# Fitting a nanobody to the helix, loop and strand of Ribonuclease HI

This site on Ribonuclease HI from Nitrososphaeria posed a mixed chemical problem. A helix displayed charged side chains beside an exposed tryptophan, while a neighbouring loop and strand offered both hydrophobic groups and backbone hydrogen-bonding partners. A binder had to cover the greasy parts while replacing the water it stripped from the polar ones.

Target sequence: MAISVYVDGSGGPNGGFGYFVKETGESFYEKKPEITNNQAEYMAIIAALKKFVDSTDDIAIFSDSKNTISQLNHEFAINNEKLRELAREAWSLIGKYSKITLLWVPRKENLAGKMLGS

Starting nanobody (VHH): QLQLVESGGGLVQAGGSLRLSCTASGSTYSMGWFRQGPGKEREFVAYIQWNDGSTYYADSVKGRFTISRDNAKNTLYLQMNSLKSEDTAVYYCAAKTSPSVAGYVWGKGTRVTVSS

This is the structural model for those sequences.
């Protein structure tokens, strides 16, 4: 069975991050002030990776941040020290999966956006 | 069918050095090293970016390990200096063949045992 996990994060004083699972309707959200938009997106992906690391299903994680997806897929270099730290954590988690995909989607198609706005 | 073959593992005393090698059967995007210690989950060690050679290290190995790549030989290296007992693990070579897939192709691993 395939599991589609949509993530989203936002920074600033009202910052936070979370995910939404298309097939089950499950969602997760955590407030985290004083982080950047990029940090929030990384943290959202890490939360999804932690949630499904022991799953036997095929996992796909979708983000509307092309930069984040391209960095974690090793397409773009990462020059920010905090993001490099988060990337190393994400890569350790990805390495525990037998099958996982990280993909970009347009913002209008990101199911997590509605959940985080509630 | 990309295949990765690691070599260079062995028994070494704490404070010593080892050099691991991983030969790939074909073209790769980025390559890296992970390790799995006794009773632990596999963890990231080091990675080298395909397009600009940027390197990434786990905090636990930074300053002691050096990742490098010989593109002419399709070979990835891990120079491990100042080895500690905590570095005892099976070391796995990992590679990506496509930027759209997050998962890795894995080698079979090479065992490193650091004795005190």
């Amino acid at each position: 069975m395939a599991i589609s996990v949509y993530v989203d994060g936002s920074g600033g004083p009202n910052g936070g991050f979370g995910y939404f699972v298309k097939e089950t309707g499950e969602s997760f959200y955590e407030k985290k002030p004083e982080i950047t938009n990029n940090q929030a997106e990384y943290m959202a992906i890490i939360a999804a990776l932690k949630k499904f690391v022991d799953s036997t299903d095929d996992i796909a994680i979708f983000s509307d941040s092309k930069n984040t997806i391209s960095q974690l897929n090793h397409e773009f270099a990462i020059n920010n020290e905090k993001l490099r730290e988060l990337a190393r954590e994400a890569w350790s988690l990805i390495g525990k999966y037998s099958k996982i995909t990280l993909l970009w989607v347009p913002r209008k198609e990101n199911l997590a956006g509605k959940m985080l706005g509630s | 069918q990309l295949q990765l073959v690691e070599s260079g593992g062995g028994l070494v005393q704490a404070g010593g050095s080892l050099r691991l090698s991983c030969t790939a059967s074909g073209s790769t995007y980025s390559m890296g090293w992970f390790r799995q210690g006794p009773g632990k989950e596999r963890e990231f060690v080091a990675y080298i970016q395909w397009n600009d050679g940027s390197t990434y290290y786990a905090d636990s190995v930074k300053g002691r390990f050096t990742i490098s790549r010989d593109n002419a030989k399709n070979t990835l290296y891990l120079q491990m200096n100042s080895l500690k007992s905590e570095d005892t693990a099976v070391y796995y070579c990992a590679a990506k063949t496509s930027p759209s897939v997050a998962g890795y192709v894995w080698g079979k691993g090479t065992r490193v045992t650091v004795s005190s």

Residues are numbered sequentially along each chain, not by an antibody scheme. All structures and effects on binding described here came from a structure prediction model, and none was measured at the bench. Each mutant was compared with the parent sequence, meaning the best design up to that point.

## Facing the target's N73 to E75

The first mutation was Q49P. Binder Q49, at the start of CDR2, lay against target H74 and hydrogen-bonded to its backbone. Predicted binding was greatly reduced, and the model could not place the mutant reliably. Proline lacks glutamine's side-chain amide and constrains the backbone, so it may have both removed a contact and distorted the loop.

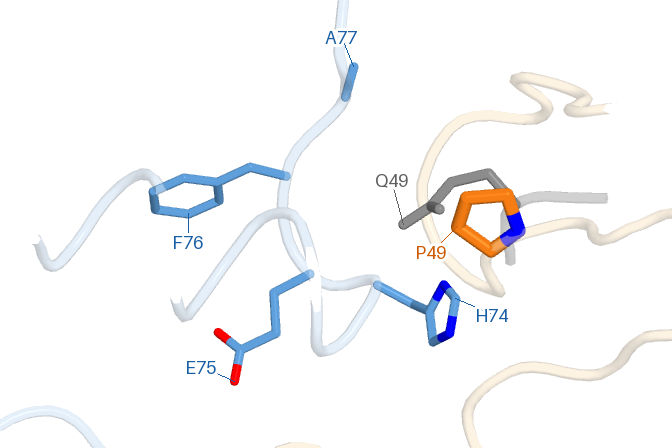
Q49P beside target H74, E75, F76 and A77, with the old side chain in gray, the new one in orange and target residues in blue. Here and below, any dashes link polar atoms that lie close in one sampled model; the text counts only contacts that most of the models share.

P99G changed a CDR3 proline that rested on target E75 and made a backbone hydrogen bond to target N73. Predicted binding was weaker. Glycine only grazed those residues, probably because it had no side chain to pack and left the loop more flexible.

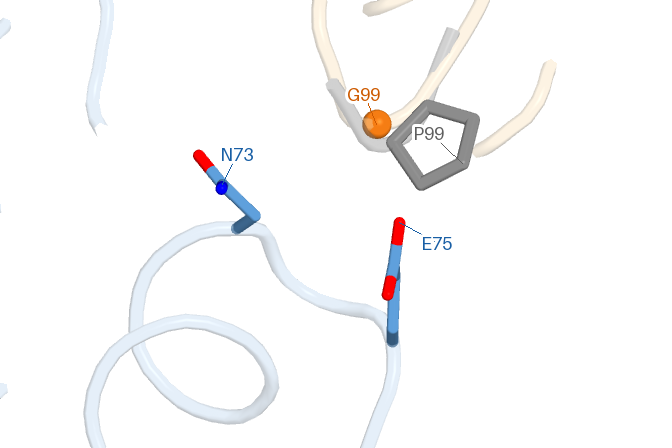
P99G with target N73 and E75.

K96D reversed the charge of a binder lysine that leaned on target N73 and H74. The mutation was predicted to weaken binding sharply, and no dependable complex emerged. Aspartate was probably too short to take over those contacts, and nearby target E75 may have disfavored another negative charge.

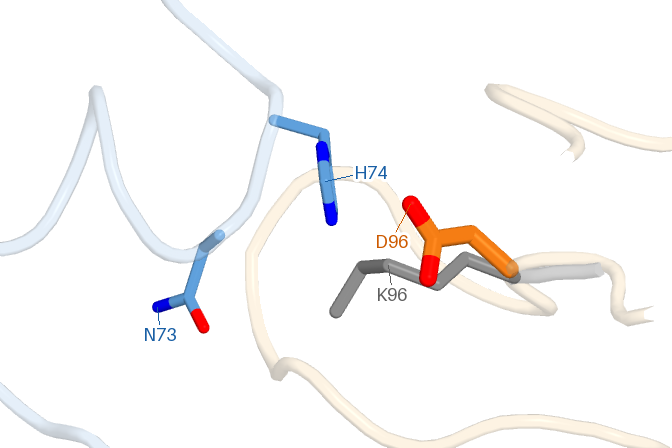
The K96D mutant laid onto the parent's pose, with target N73 and H74.

P99Q put glutamine in place of the binder proline that contacted target N73 and E75. Predicted binding was reduced. Glutamine still touched E75, but the backbone bond to N73 disappeared, and binder K96 came off target H74. Since glycine had also lost that bond, the proline ring likely helped shape this version of CDR3.

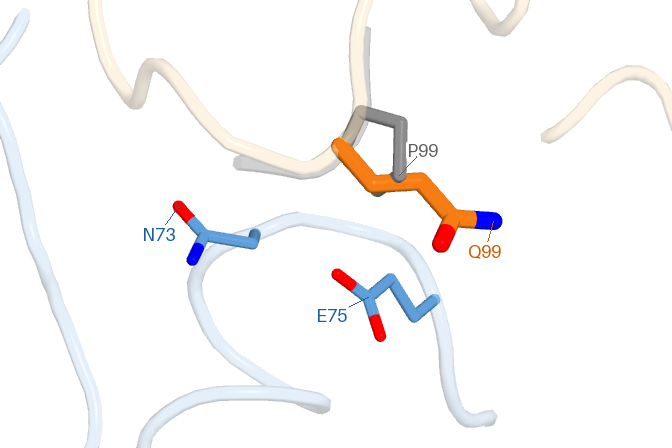
P99Q with target N73 and E75.

## CDR3 between the target's loop and strand

S100F placed an aromatic ring where a binder serine had just brushed target T101, L102 and L103. Predicted binding was much weaker, with no trustworthy docking arrangement. Serine's faint contacts did not explain so large a loss, though the ring may have been incompatible with the loop's bound shape.

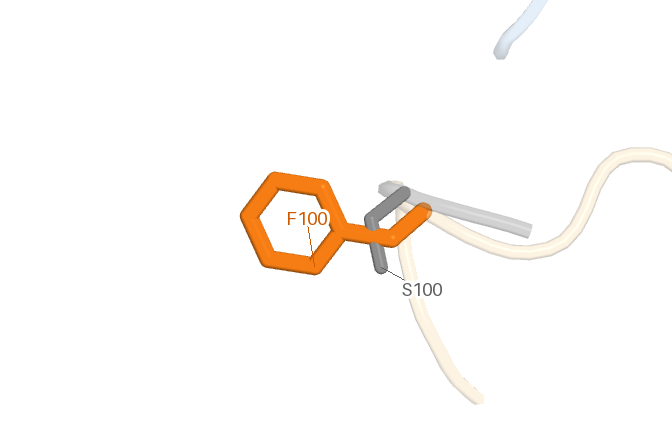
S100F, with no target residue near enough to be drawn.

K96F exchanged the binder lysine against target N73 and H74 for phenylalanine. This greatly reduced predicted binding and left the nanobody's position uncertain. With both an acid and a hydrophobic ring faring badly, the position appeared to suit lysine's flexible reach, its positive charge, or both.

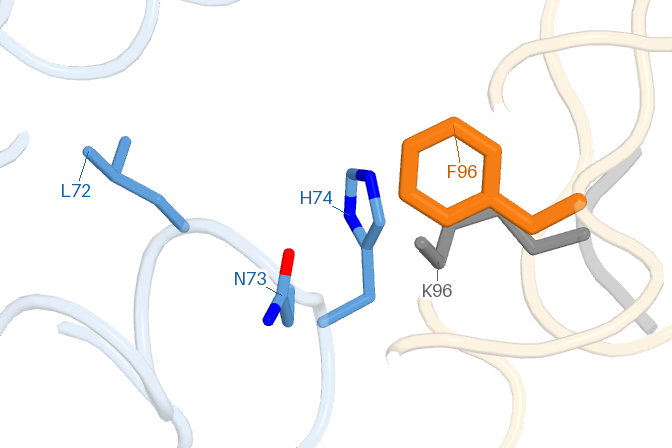
K96F with target L72, N73 and H74.

G103V added a branched side chain to a binder glycine whose backbone hydrogen-bonded to the backbone of target I100. Predicted binding was far weaker, and the model found no convincing fit. Valine may have crowded the target strand or disfavored a backbone conformation open to glycine.

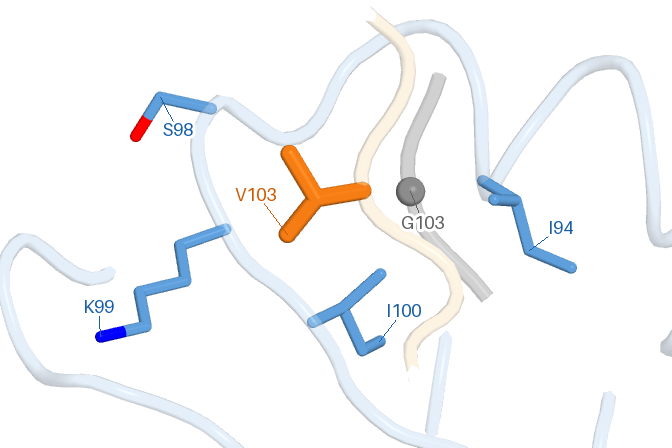
G103V with target I94, S98, K99 and I100.

A102T altered a binder alanine that sat against target I100, T101 and L102. Predicted binding was greatly improved, and this mutant became the parent sequence. Threonine kept those contacts, reached target I94, and hydrogen-bonded to target N73 and the L102 backbone. Its methyl and hydroxyl groups likely matched a spot where aliphatic side chains bordered polar groups.

The surroundings shifted too. Binder Y47, Q49 and Y104 gained packing against target W91, A77 and H74, respectively, while binder P99 and G103 gave up their backbone bonds to the target. Those bonds were evidently dispensable in the new arrangement.

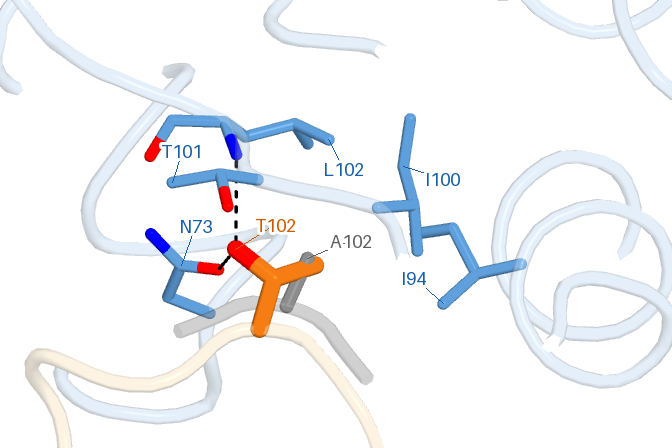
A102T with target N73, I94, I100, T101 and L102.

## The CDR2 side of target H74

W50T replaced a binder tryptophan that hydrogen-bonded to the backbone of target H74. The mutation was predicted to strengthen binding, so it joined A102T in the parent sequence. Threonine itself made no lasting contact with the target. Its neighbour Q49, however, gained packing and a hydrogen bond with target H74, plus a bond to the target F76 backbone, while leaving A77. Binder Y47 lost a hydrogen bond to target H74 and its contact with W91. The benefit was probably indirect, with the smaller residue letting Q49 settle against the target loop.

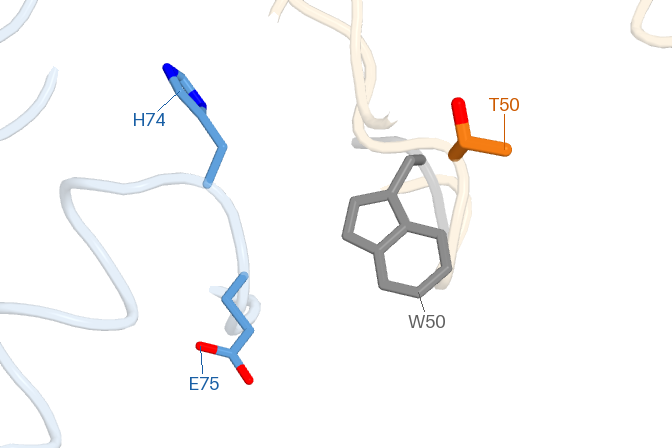
W50T with target H74 and E75.

Y47A removed a binder ring that still lay against target H74. Predicted binding was much weaker. Alanine had no persistent contact, and although binder S30 moved onto H74, Q49 lost its newly gained hydrogen bonds and binder D52 lost one to the target A77 backbone. The tyrosine likely both covered H74 and supported the polar contacts around it.

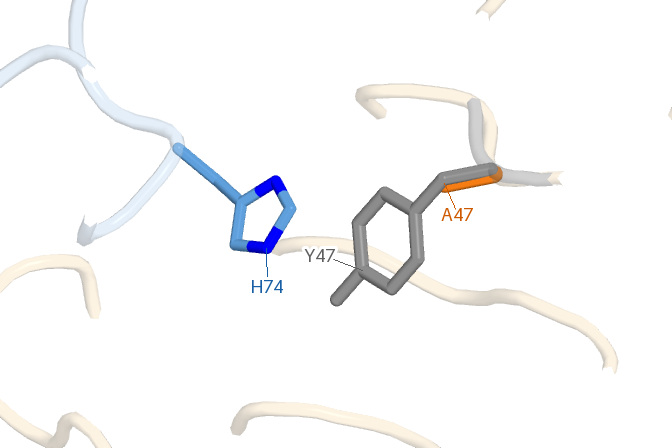
Y47A with target H74.

## CDR3 around target N73 and I94

T102Y changed the binder threonine that bridged target N73 and the L102 backbone while touching I94, I100, T101 and L102. Predicted binding was sharply reduced. Tyrosine merely skimmed target K99, I100 and T101, and the return of the bond between binder G103 and target I100 did not compensate. The ring apparently could not seat itself where threonine had.

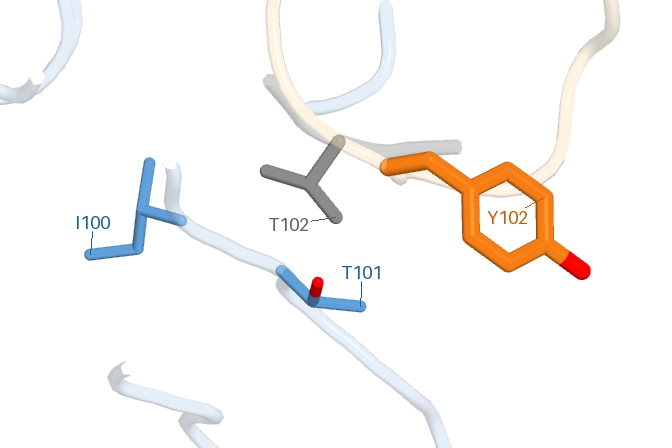
T102Y with target I100 and T101, the parent binder laid onto the mutant's pose.

T102W put tryptophan in place of the same threonine, between target N73 and the strand. Predicted binding was weaker. Tryptophan packed against target L72, N73, T101 and L102 and kept a bond to the L102 backbone, but it lacked threonine's bond to N73 and contacts with I94 and I100. Binder Y104 also stopped packing against target H74. Tryptophan cost less than the smaller tyrosine, so retained contacts seemed to matter more than size alone.

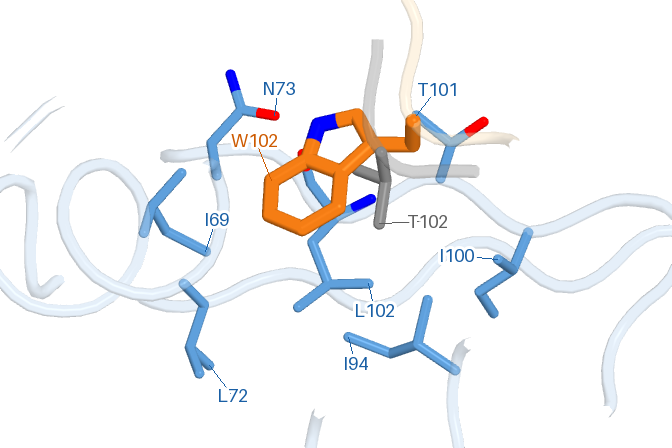
T102W with target I69, L72, N73, I94, I100, T101 and L102.

K96D was then made in the current parent sequence, where the binder lysine hydrogen-bonded to the target N73 backbone and rested on H74. It was again predicted to weaken binding severely, with no reliable placement. A backbone carbonyl needs a hydrogen-bond donor, which lysine has and a carboxylate lacks, and this plausibly added to the loss of reach.

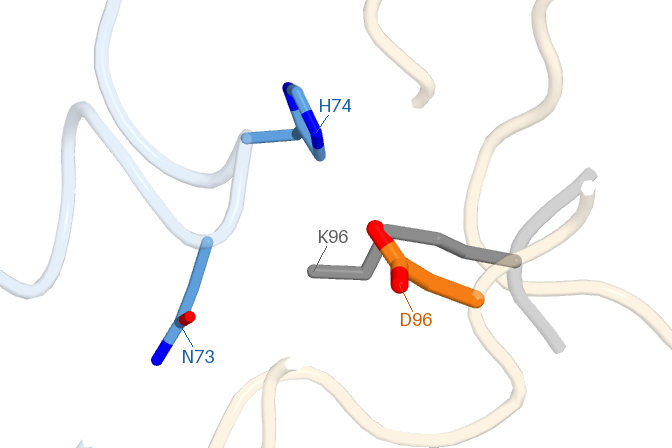
K96D with target N73 and H74.

T102A restored the original alanine, removing the hydroxyl that linked the binder to target N73 and L102. Predicted binding was reduced. Alanine still touched target I100, T101 and L102, and binder G103 regained its backbone bond, but threonine's hydrogen bonds and I94 contact were gone. The reversion suggested that threonine's mixed chemistry still helped with W50T present.

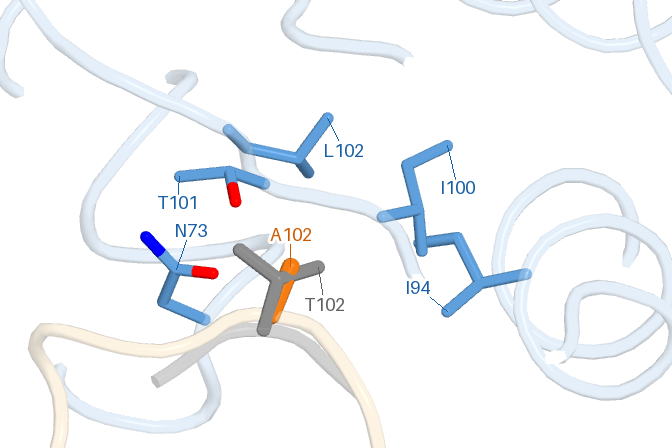
T102A with target N73, I94, I100, T101 and L102.

Y104V shortened a binder tyrosine that hydrogen-bonded to target H74 and lay across H74, I94 and G95. Predicted binding was far weaker, and the complex could not be modelled with confidence. Valine probably could not span from the target helix to the histidine.

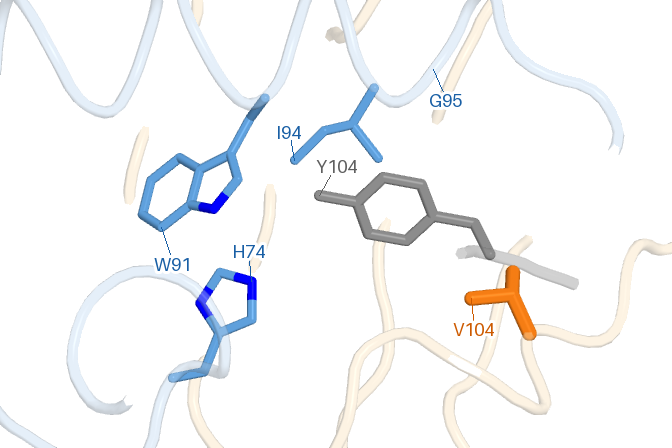
Y104V with target H74, W91, I94 and G95.

Y104I substituted isoleucine for that same tyrosine over target H74, I94 and G95. Predicted binding was greatly reduced here too, again without a settled orientation. Hydrophobicity alone thus seemed insufficient, although these mutants did not separate the value of the ring from that of its hydroxyl.

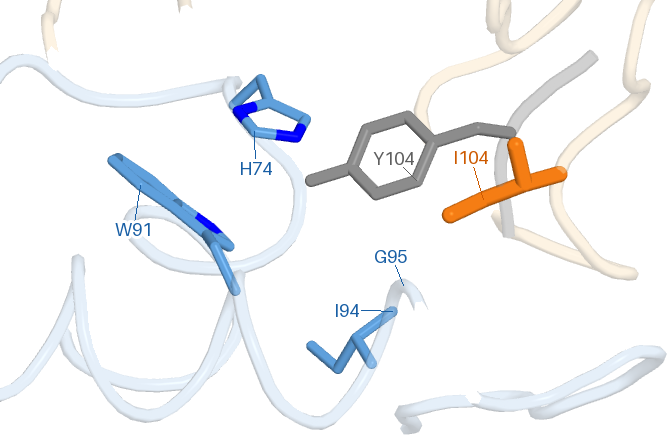
Y104I with target H74, W91, I94 and G95.

## CDR2 and CDR1 along the target loop

N51F replaced a binder asparagine that hydrogen-bonded to the backbone of target E75. The mutation was predicted to weaken binding greatly. Phenylalanine found no stable partner, and the bonds from binder Q49 to target H74 and binder D52 to target A77 were lost, although binder Y47 gained one to H74. An exposed stretch of backbone likely suited a small amide better than a nonpolar ring.

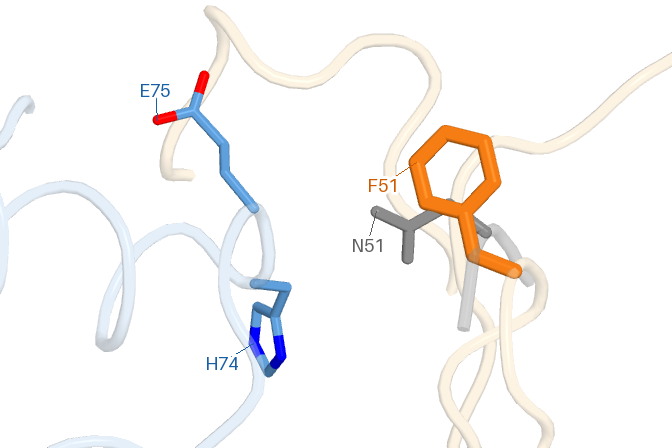
N51F with target H74 and E75.

S54R introduced a long, positive side chain where a binder serine had lightly touched target A77. Predicted binding was much weaker. Arginine packed against A77, and binder F34 reached target G95, but binder Q49 lost its packing and hydrogen bond with H74 and its bond to the F76 backbone. The extra contact apparently came at the expense of a more valuable fit nearby.

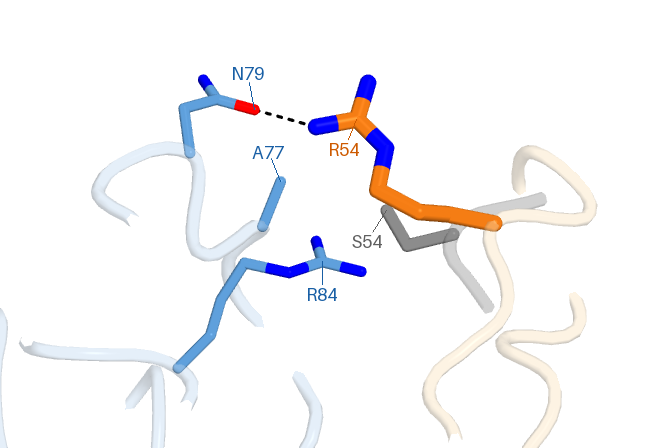
S54R with target A77, N79 and R84.

S30G trimmed a CDR1 serine that was only in glancing contact with target H74. Predicted binding was essentially unchanged, and the parent sequence was kept. Glycine made no consistent contact, and the bonds from binder Q49 and D52 to the target F76 and A77 backbones disappeared. Neither those bonds nor the serine seemed to contribute much, so their loss was unlikely to explain earlier setbacks by itself.

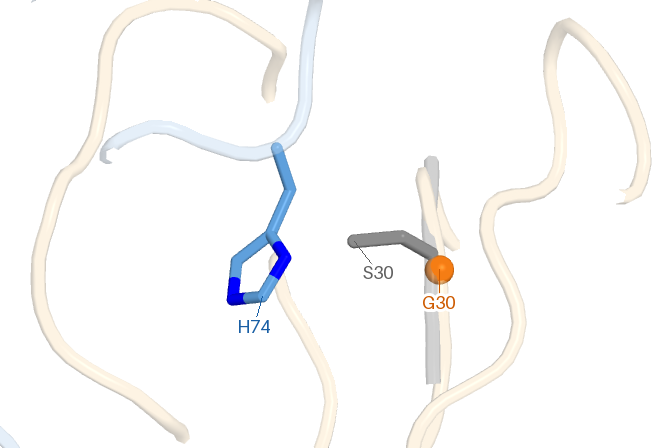
S30G with target H74.

## The whole interface

The best design overall carried A102T and W50T. Its predicted binding was much stronger than that of the starting nanobody, and its interface was modelled with confidence.

Final sequence: QLQLVESGGGLVQAGGSLRLSCTASGSTYSMGWFRQGPGKEREFVAYIQTNDGSTYYADSVKGRFTISRDNAKNTLYLQMNSLKSEDTAVYYCAAKTSPSVTGYVWGKGTRVTVSS

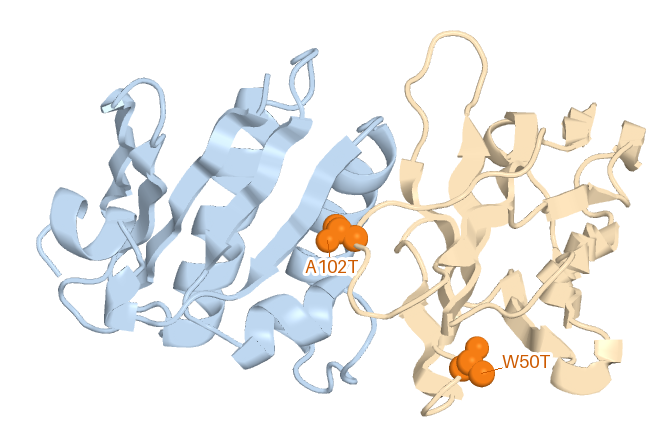
The final complex, with the target in pale blue, the binder in pale orange and the side chains changed by W50T and A102T as orange spheres.

In this model, binder F44 and Y56 covered target W91, while binder E41, D59 and K62 formed salt bridges with target K96, R88 and E81, respectively. These positions were never mutated, so their preferences remained untested.

The predictions favored a binder that surrounded target N73 and H74 with both packing and hydrogen bonds. On the binder, that meant tyrosines at 47 and 104, glutamine at 49 and lysine at 96, with asparagine at 51 and proline at 99 beside target E75. Against the strand they favored threonine at 102, compact and able to serve polar and aliphatic partners together. At 50 they preferred threonine to tryptophan, apparently for the room it gave a neighbour.

They disfavored larger side chains at binder positions 54, 100 and 103, aromatic rings at 51, 96 and 102, aspartate at 96, proline at 49, and smaller aliphatic replacements for either of those tyrosines. Above all, the predictions favored side chains that met the target's polar groups without disturbing the fit around its H74.